Study Questions: A Helical Binder for a DUF3010 Protein

H110 is the only histidine in this binding site. It sits on a helix of the target, a bacterial DUF3010 domain-containing protein, with small residues A107, A108 and S109 just before it and two lysines, K111 and K112, just after. More positive charge lies around it: K138 on another helix, K10 and K69 on strands, R71 and K72 in a loop. The binder is a minibinder of 70 residues that lays two helices across this surface. In the starting design, Y55 on its second helix packs on I106, A107 and H110 and makes an H-bond to H110.

Every pose and every verdict on binding below is computed by structure prediction; none has been measured at the bench.

Each step mutates the working design, which at first is the starting design. A variant replaces it only if it is predicted to bind better.

Target sequence: MPKVCGIELKGSEAILAIIDADGNGQQYINIEPRKIKIGDDESTNAVLSFYESFKSYVTNNHIEVVVVKKRKKNGSMSGGGVSFKLEALIQLNGTAEVVFVSGQGIAASHKKDNFELPEGINKYQEAAFMSACLYLRKNKGALYL

Starting design: NEEEEEDEEERELERDFERKMKRFARRYLRRFRRENPGSGLSDDEILEMAFDESYERFINGDDDDEEEEQ

Modelled complex:
Amino acid sequence: MPKVCGIELKGSEAILAIIDADGNGQQYINIEPRKIKIGDDESTNAVLSFYESFKSYVTNNHIEVVVVKKRKKNGSMSGGGVSFKLEALIQLNGTAEVVFVSGQGIAASHKKDNFELPEGINKYQEAAFMSACLYLRKNKGALYL
Amino acid sequence: NEEEEEDEEERELERDFERKMKRFARRYLRRFRRENPGSGLSDDEILEMAFDESYERFINGDDDDEEEEQ
Repeated sequence: MPKVCGIELKGSEAILAIIDADGNGQQYINIEPRKIKIGDDESTNAVLSFYESFKSYVTNNHIEVVVVKKRKKNGSMSGGGVSFKLEALIQLNGTAEVVFVSGQGIAASHKKDNFELPEGINKYQEAAFMSACLYLRKNKGALYL
Repeated sequence: NEEEEEDEEERELERDFERKMKRFARRYLRRFRRENPGSGLSDDEILEMAFDESYERFINGDDDDEEEEQ
């Protein structure tokens, strides 16, 4: 059962939530950091720093799958492009599989399950957490075809 | 079977949310620009705010009637 990190990209930040799906359970892992921020995205050093921080986060926490909430690509002018840079850097991590889920899928899943956030999580992590939850639900069901 | 019925229900909810969110977001952006003419926020930033509010309204069941009656 994989250790999964859900991610919501918002502004210049990657918001994170880890679920350890072992045996018969799923457990939110309450650790820091809960987000990784890029500084000046026009600075090569800041871009490298974000990349290295994320790679270390994946490796140190033994994350097998990264589940990113999909962002819309059309209509972005300025400011919006930073999140797509972060998305690309996340995809380059080298060790964890990166998959995407839609915001619509997260909303539908939450509505259906009437879900509450686990103890210790921050409200701003909700989308990241639900992204991981959605992935785990879909993949557990698919295993028994 | 139950698994296929649950998947179809979730897809229907997904489409329902997408339709409501798109409609809400257009109105939200127009209202925001009217009410905050000096704001430096990009359209994408405002649409993220609209998504967040649409999400909460969808979960709480308040997502259709209030939008149309305004």

Step 1. What is the net effect on binding when the working design is altered by two mutations, E to Q at position 2 and I to V at position 59? Prediction: a net loss in binding, so the working design stays. E2, near the start of helix 1, has no steady contact with the target. I59, on helix 2, packs on the target's H110 and K111. The variant gives no reliable pose, so its new contacts can't be read. V is smaller than I and may fill that spot less well, but the two mutations aren't separated.

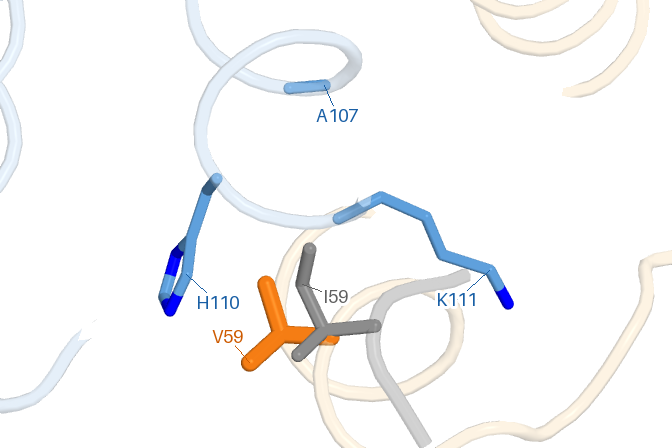
I59V beside the target's A107, H110 and K111, laid onto the earlier design's pose, with the old side chain gray, the new one orange and the target blue. Here and below, any dashes link polar atoms that lie close in one sampled model; the text follows the consensus of the predictions, so the two can differ.

Step 2. Is the variant with Y to F at position 55 a poorer binder of the target than the working design? Prediction: no, it is a far better binder, and it becomes the working design. On helix 2, Y55 packs on I106, A107 and H110 and makes an H-bond to H110. F55 gives up that H-bond and packs on K69, G103, I106 and A127. Elsewhere, F17 now reaches K111, the backbone of I59 makes an H-bond to H110, and D63 forms a salt bridge with K111. A likely reason is that the less polar ring of F suits a pocket lined by I106 and A127.

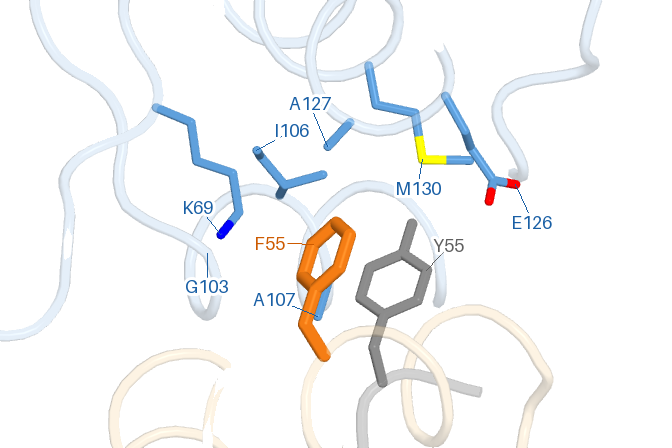
Y55F with the target's K69, G103, I106, A107, E126, A127 and M130.

Step 3. Should the triple mutation F to Y at position 17, I to Y at position 59 and D to E at position 63 be avoided? Prediction: yes, binding drops sharply, and the working design stays. F17 on helix 1 packs on Q104, A107, A108 and K111. I59 packs on H110 and M130, and D63, in a loop, pairs its negative charge with K111. No dependable pose comes back for the variant, so the cause stays open. One possibility is that the much larger Y crowds position 59.

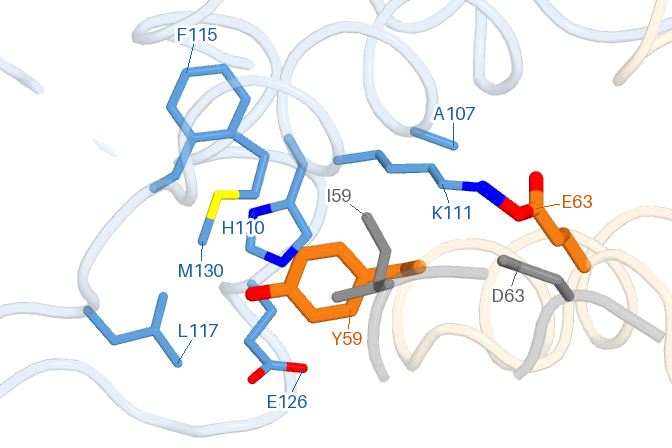
I59Y and D63E with the target's A107, H110, K111, F115, L117, E126 and M130.

Step 4. What is the net effect on binding when the working design takes E to M at position 14 and F to W at position 58? Prediction: a net loss, so neither mutation is kept. E14, on helix 1, makes an H-bond to the target's S102 and packs on Q104 and G105. M14 keeps the packing but can't replace the H-bond. W58, on helix 2, gains contacts, with an H-bond to the backbone of A107 and packing on K111. Meanwhile E10 loses its H-bond to S109 and its packing on A108. The lost polar contacts may outweigh what W adds.

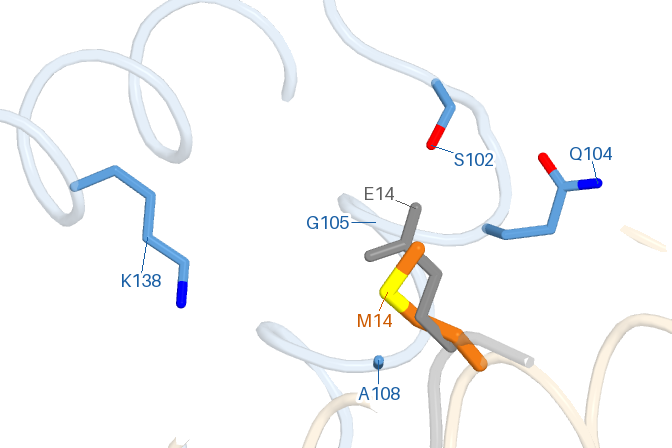
E14M with the target's S102, Q104, G105, A108 and K138.

Step 5. Is the variant with E to M at position 14, E to N at position 18 and I to V at position 59 a poorer binder than the working design? Prediction: yes, a far poorer one, and the working design stays. M14 again loses the H-bond to S102. N18, one turn further along helix 1, makes an H-bond to Q104, but the salt bridge between E18 and K72 is gone. V59 keeps every contact of I59, and N60 gains an H-bond to K123. E6 and E10 lose H-bonds to K112 and S109. The missing negative charge beside a lysine-rich surface is a plausible cause, though the three mutations can't be told apart.

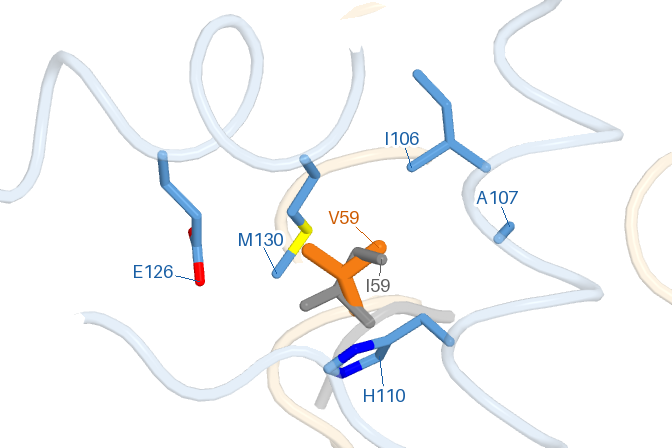
I59V with the target's I106, A107, H110, E126 and M130.

Step 6. Should the combination of E to M at position 14, F to Y at position 51 and I to V at position 59 be avoided? Prediction: yes, binding drops, and the working design stays. Y51 packs on K72 just as F51 does, and V59 again matches I59. The visible losses are on helix 1: the H-bond from position 14 to S102, the one from E10 to S109, and packing by L13 on K111 and by F17 on A108. That points towards position 14 without proving it.

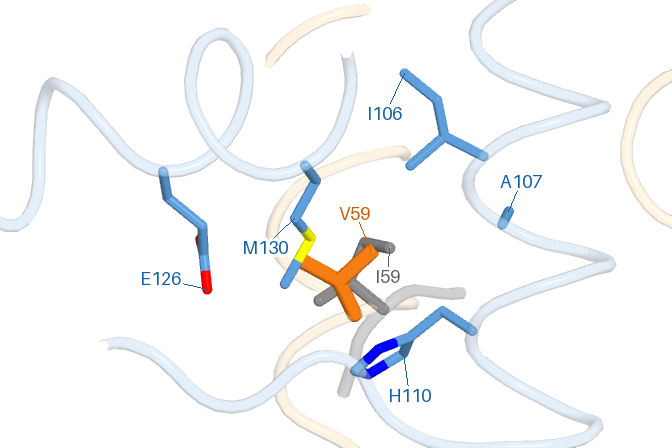
I59V with the target's I106, A107, H110, E126 and M130.

Step 7. What is the net effect on binding when the working design is given E to Y at position 56? Prediction: no net effect, so the working design stays. E56, on helix 2, sits near the target's E126, and two negative charges repel. Y56 removes that clash, makes an H-bond to E8 and packs on A127. On paper this looks like an improvement, and the contacts don't explain why no gain is predicted.

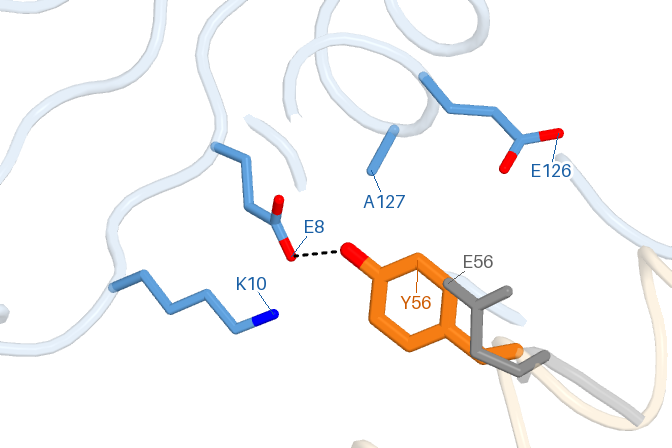
E56Y with the target's E8, K10, E126 and A127.

Step 8. Is the variant with E to N at position 18 and L to E at position 47 a poorer binder than the working design? Prediction: yes, a poorer binder, and both mutations are dropped. N18 stays on Q104 and adds an H-bond to it, but loses the salt bridge to K72. On helix 2, L47 packs on N74, while E47 has no steady contact. Each mutation costs one interaction, so either or both may be responsible. N carries no charge to offer K72.

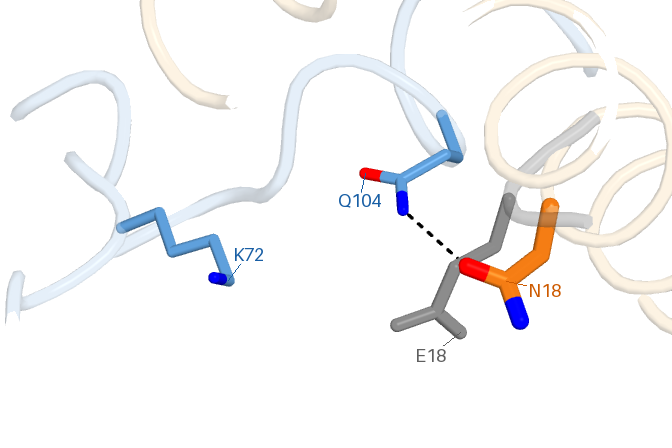
E18N with the target's K72 and Q104.

Step 9. Should L to I at position 13 be avoided? Prediction: yes, binding drops sharply, and the working design stays. L13, in the middle of helix 1, packs on A108 and K111. I13 packs on A108 and K112 instead. Around it, the backbone of E6 loses its H-bond to K112, and E10 loses both its H-bond to S109 and its packing on A108. L and I are alike in size and polarity, so neither property accounts for the drop; the lost neighboring contacts are the only clue.

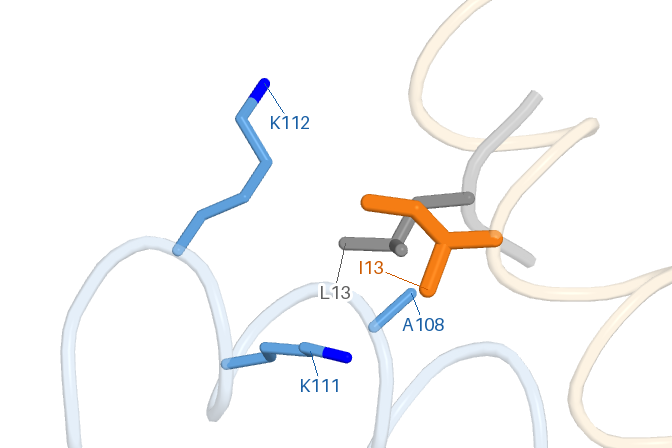
L13I with the target's A108, K111 and K112.

Step 10. What is the net effect on binding when the working design is altered only by E to M at position 14? Prediction: a net loss, so E14 stays. This step tests the mutation by itself. M14 still packs on Q104 and G105, but the H-bond to S102 disappears, along with E10's H-bond to S109 and L13's packing on K111. The likely reason is polarity: M can cover the surface but can't satisfy S102.

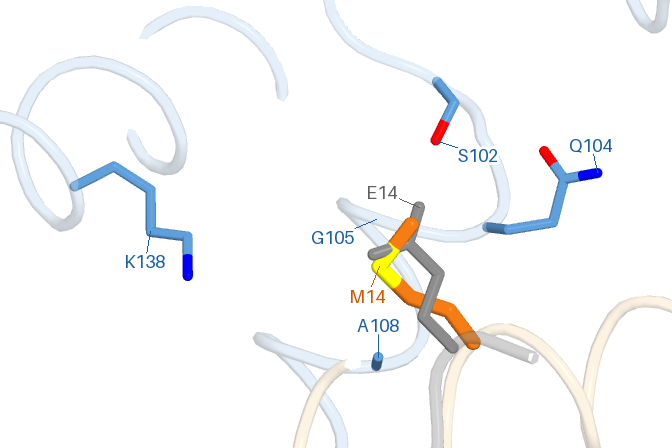
E14M with the target's S102, Q104, G105, A108 and K138.

Step 11. Is the variant with L to A at position 13 and D to W at position 63 a poorer binder than the working design? Prediction: yes, a poorer binder, and the working design stays. A13 still touches A108 but no longer reaches K111, as expected of a much smaller side chain. W63 has no steady contact, where D63 forms a salt bridge with K111. E10 also loses its packing on K112. Both mutations weaken the hold on K111, so the blame can't be divided.

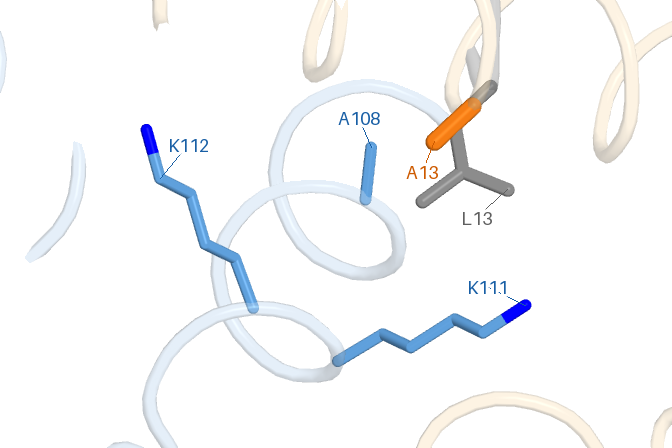
L13A with the target's A108, K111 and K112.

Step 12. Should the set E to M at position 14, E to D at position 18 and E to Y at position 56 be avoided? Prediction: yes, binding drops, and none of the three is kept. D18 keeps the salt bridge to K72 and makes an H-bond to Q104. Y56 repeats its H-bond to E8 and packing on A127. M14 again lacks the H-bond to S102. Since M14 alone is predicted to hurt and Y56 alone to be neutral, M14 is the likelier culprit, but D18 is never tested on its own.

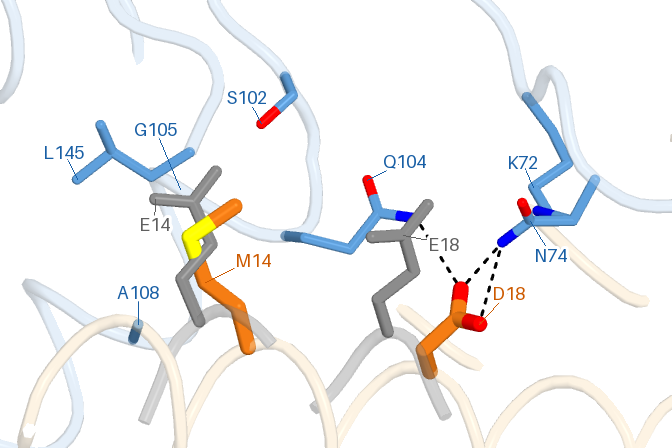
E14M and E18D with the target's K72, N74, S102, Q104, G105, A108 and L145.

Step 13. What is the net effect on binding when the working design takes E to L at position 10, F to Y at position 17 and F to L at position 58? Prediction: a net gain, and the triple variant becomes the working design. L10 keeps only its packing on A108, giving up S109 and K112. Y17 holds the same four residues as F17: Q104, A107, A108 and K111. L58 stays on A107, as F58 did, and I59 now packs there too. The backbone H-bond from E6 to K112 is lost. The contacts don't explain the gain, and no single mutation can claim it.

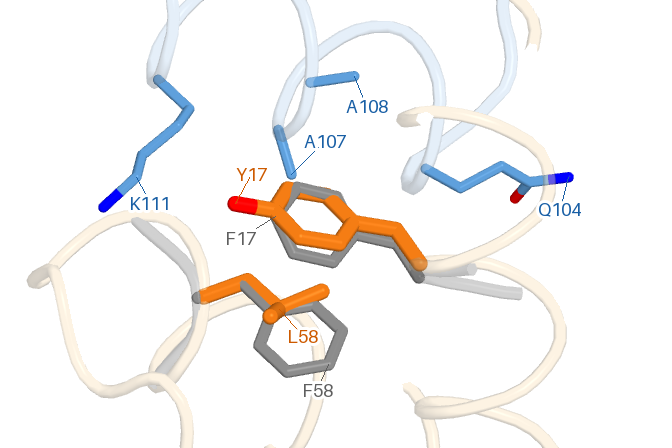
F17Y and F58L with the target's Q104, A107, A108 and K111.

Step 14. Is the variant with F to K at position 55, L to I at position 58 and D to Y at position 63 a poorer binder than the working design? Prediction: yes, a far poorer one, and the working design stays. F55 packs on K69, G103, I106 and A127; L58 packs on A107; D63 now has no steady contact. The variant yields no trustworthy pose. A positive K at position 55 would sit in a nonpolar pocket near the target's own K69, a likely source of trouble, though three mutations change together.

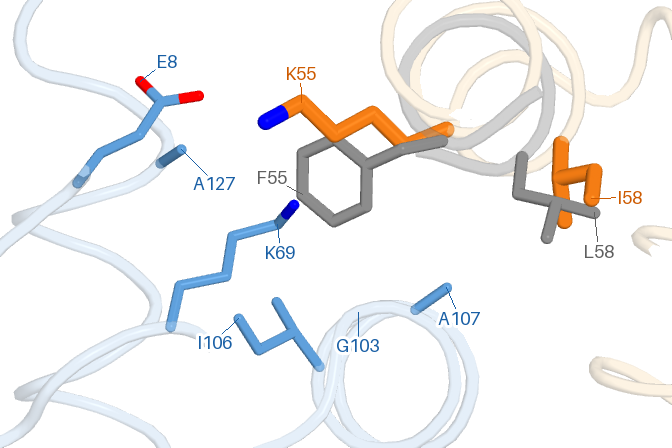
F55K and L58I with the target's E8, K69, G103, I106, A107 and A127, laid onto the earlier design's pose.

Step 15. Should E to Y at position 56 be avoided in the new working design? Prediction: not necessarily; it is neutral, and E56 stays. As before, Y56 takes away a negative charge near E126 and makes an H-bond to E8. This time it doesn't pack on A127. The same verdict in two backgrounds suggests that this position tolerates change, at least between E and Y.

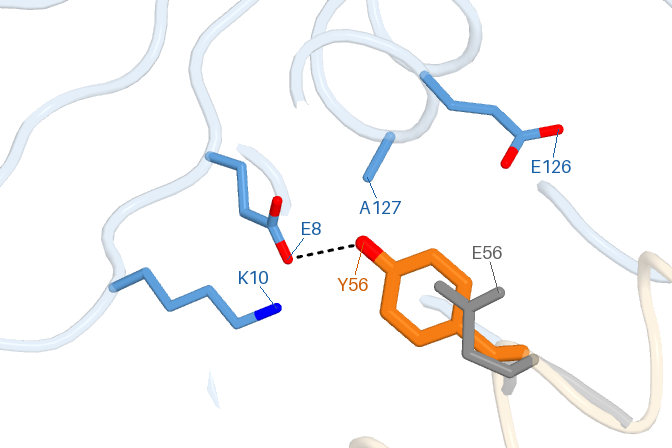
E56Y with the target's E8, K10, E126 and A127.

Step 16. What is the net effect on binding when the working design is altered by D to E at position 52 and F to I at position 55? Prediction: a large net loss, so the working design stays. E52 remains close to the target's E8, like charge near like charge, as D52 was. I55 keeps only G103 and loses K69, I106 and A127. The whole pose shifts, and E18 loses its salt bridge to K72. I lacks an aromatic ring and is smaller than F, which probably leaves the pocket underfilled.

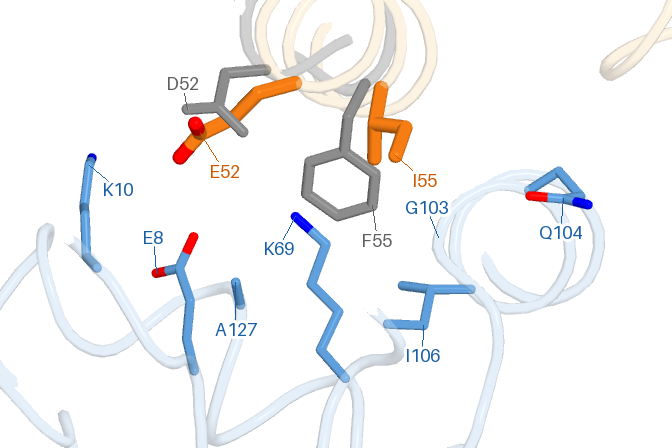
F55I and D52E with the target's E8, K10, K69, G103, Q104, I106 and A127.

Step 17. Is the variant with L to E at position 10 and D to I at position 64 a poorer binder than the working design? Prediction: no, it is a better binder, and it becomes the working design. E10 is the starting residue restored. It packs on A108, S109 and K112, makes an H-bond to S109 and forms a salt bridge with K138, where L10 had only A108. Position 64, in the tail, has no steady contact before or after. The negative charge near K112 and K138 is the likelier source of the gain, but I64 isn't tested apart.

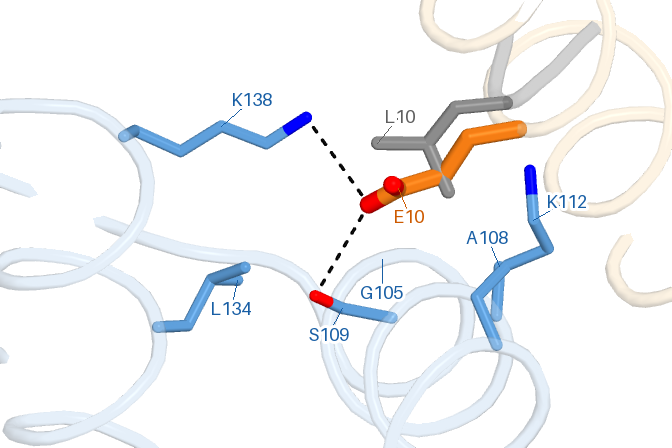
L10E with the target's G105, A108, S109, K112, L134 and K138.

Step 18. Should F to D at position 51 be avoided? Prediction: not necessarily; it is neutral, and F51 stays. F51, on helix 2, packs on K72. D51 also packs there and adds a salt bridge to K69. The new charge pairing may simply offset the loss of a large nonpolar ring at the edge of the site.

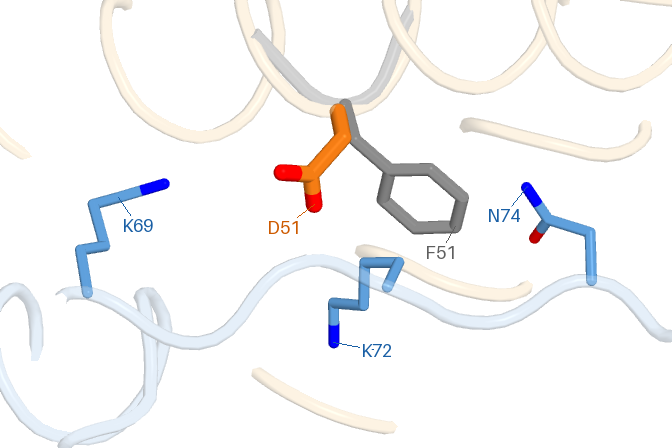
F51D with the target's K69, K72 and N74.

The best design overall is the one from step 17, predicted to bind far better than the starting design. It differs by F17Y, Y55F, F58L and D64I.

Final design: NEEEEEDEEERELERDYERKMKRFARRYLRRFRRENPGSGLSDDEILEMAFDESFERLINGDDIDEEEEQ

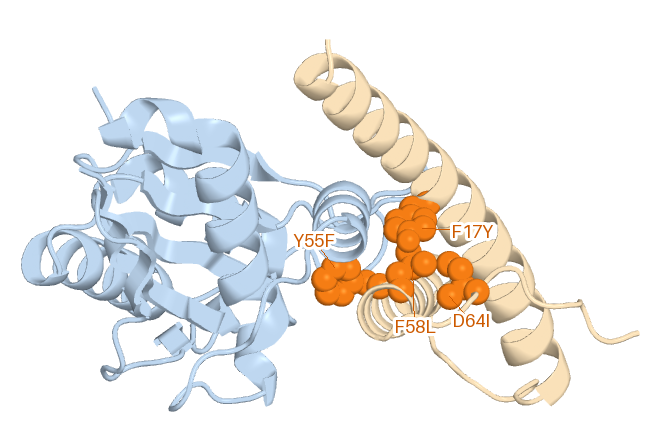
The whole final complex, with the target pale blue, the binder pale orange and the side chains that differ from the start shown as orange spheres.

What does this target want from a binder? The predictions favor a nonpolar aromatic at position 55, to fill the pocket formed by K69, G103, I106 and A127. F beats Y there in a direct test, while K and I appear only in variants that fall far behind, each with other mutations.

Along helix 1, they favor acids facing the target's lysines and polar groups. E14 holds S102, and replacing it with M costs binding even on its own. E18 pairs with K72; N there appears only in losing combinations. E10 reaches S109, K112 and K138, but L10 arrived within a winning set, so the case for E10 is strong on contacts and less certain on outcome. Between these acids, L13 belongs on A108 and K111: I alone is sharply worse, and A is worse in company.

Other positions leave more room or more doubt. Y17 and L58 came in with a gain that can't be assigned to either. At position 59, I keeps H110 and M130 covered, while V and Y were seen only in losing mixtures. Positions 51 and 56 accept D and Y respectively without predicted cost. D44, beside S76 and S78, and E48, paired with R71, look useful but were never mutated.

What to avoid, then, is trading away the acids that meet S102 and probably K72, reshaping L13, and putting a positive charge or a smaller side chain into the pocket at position 55.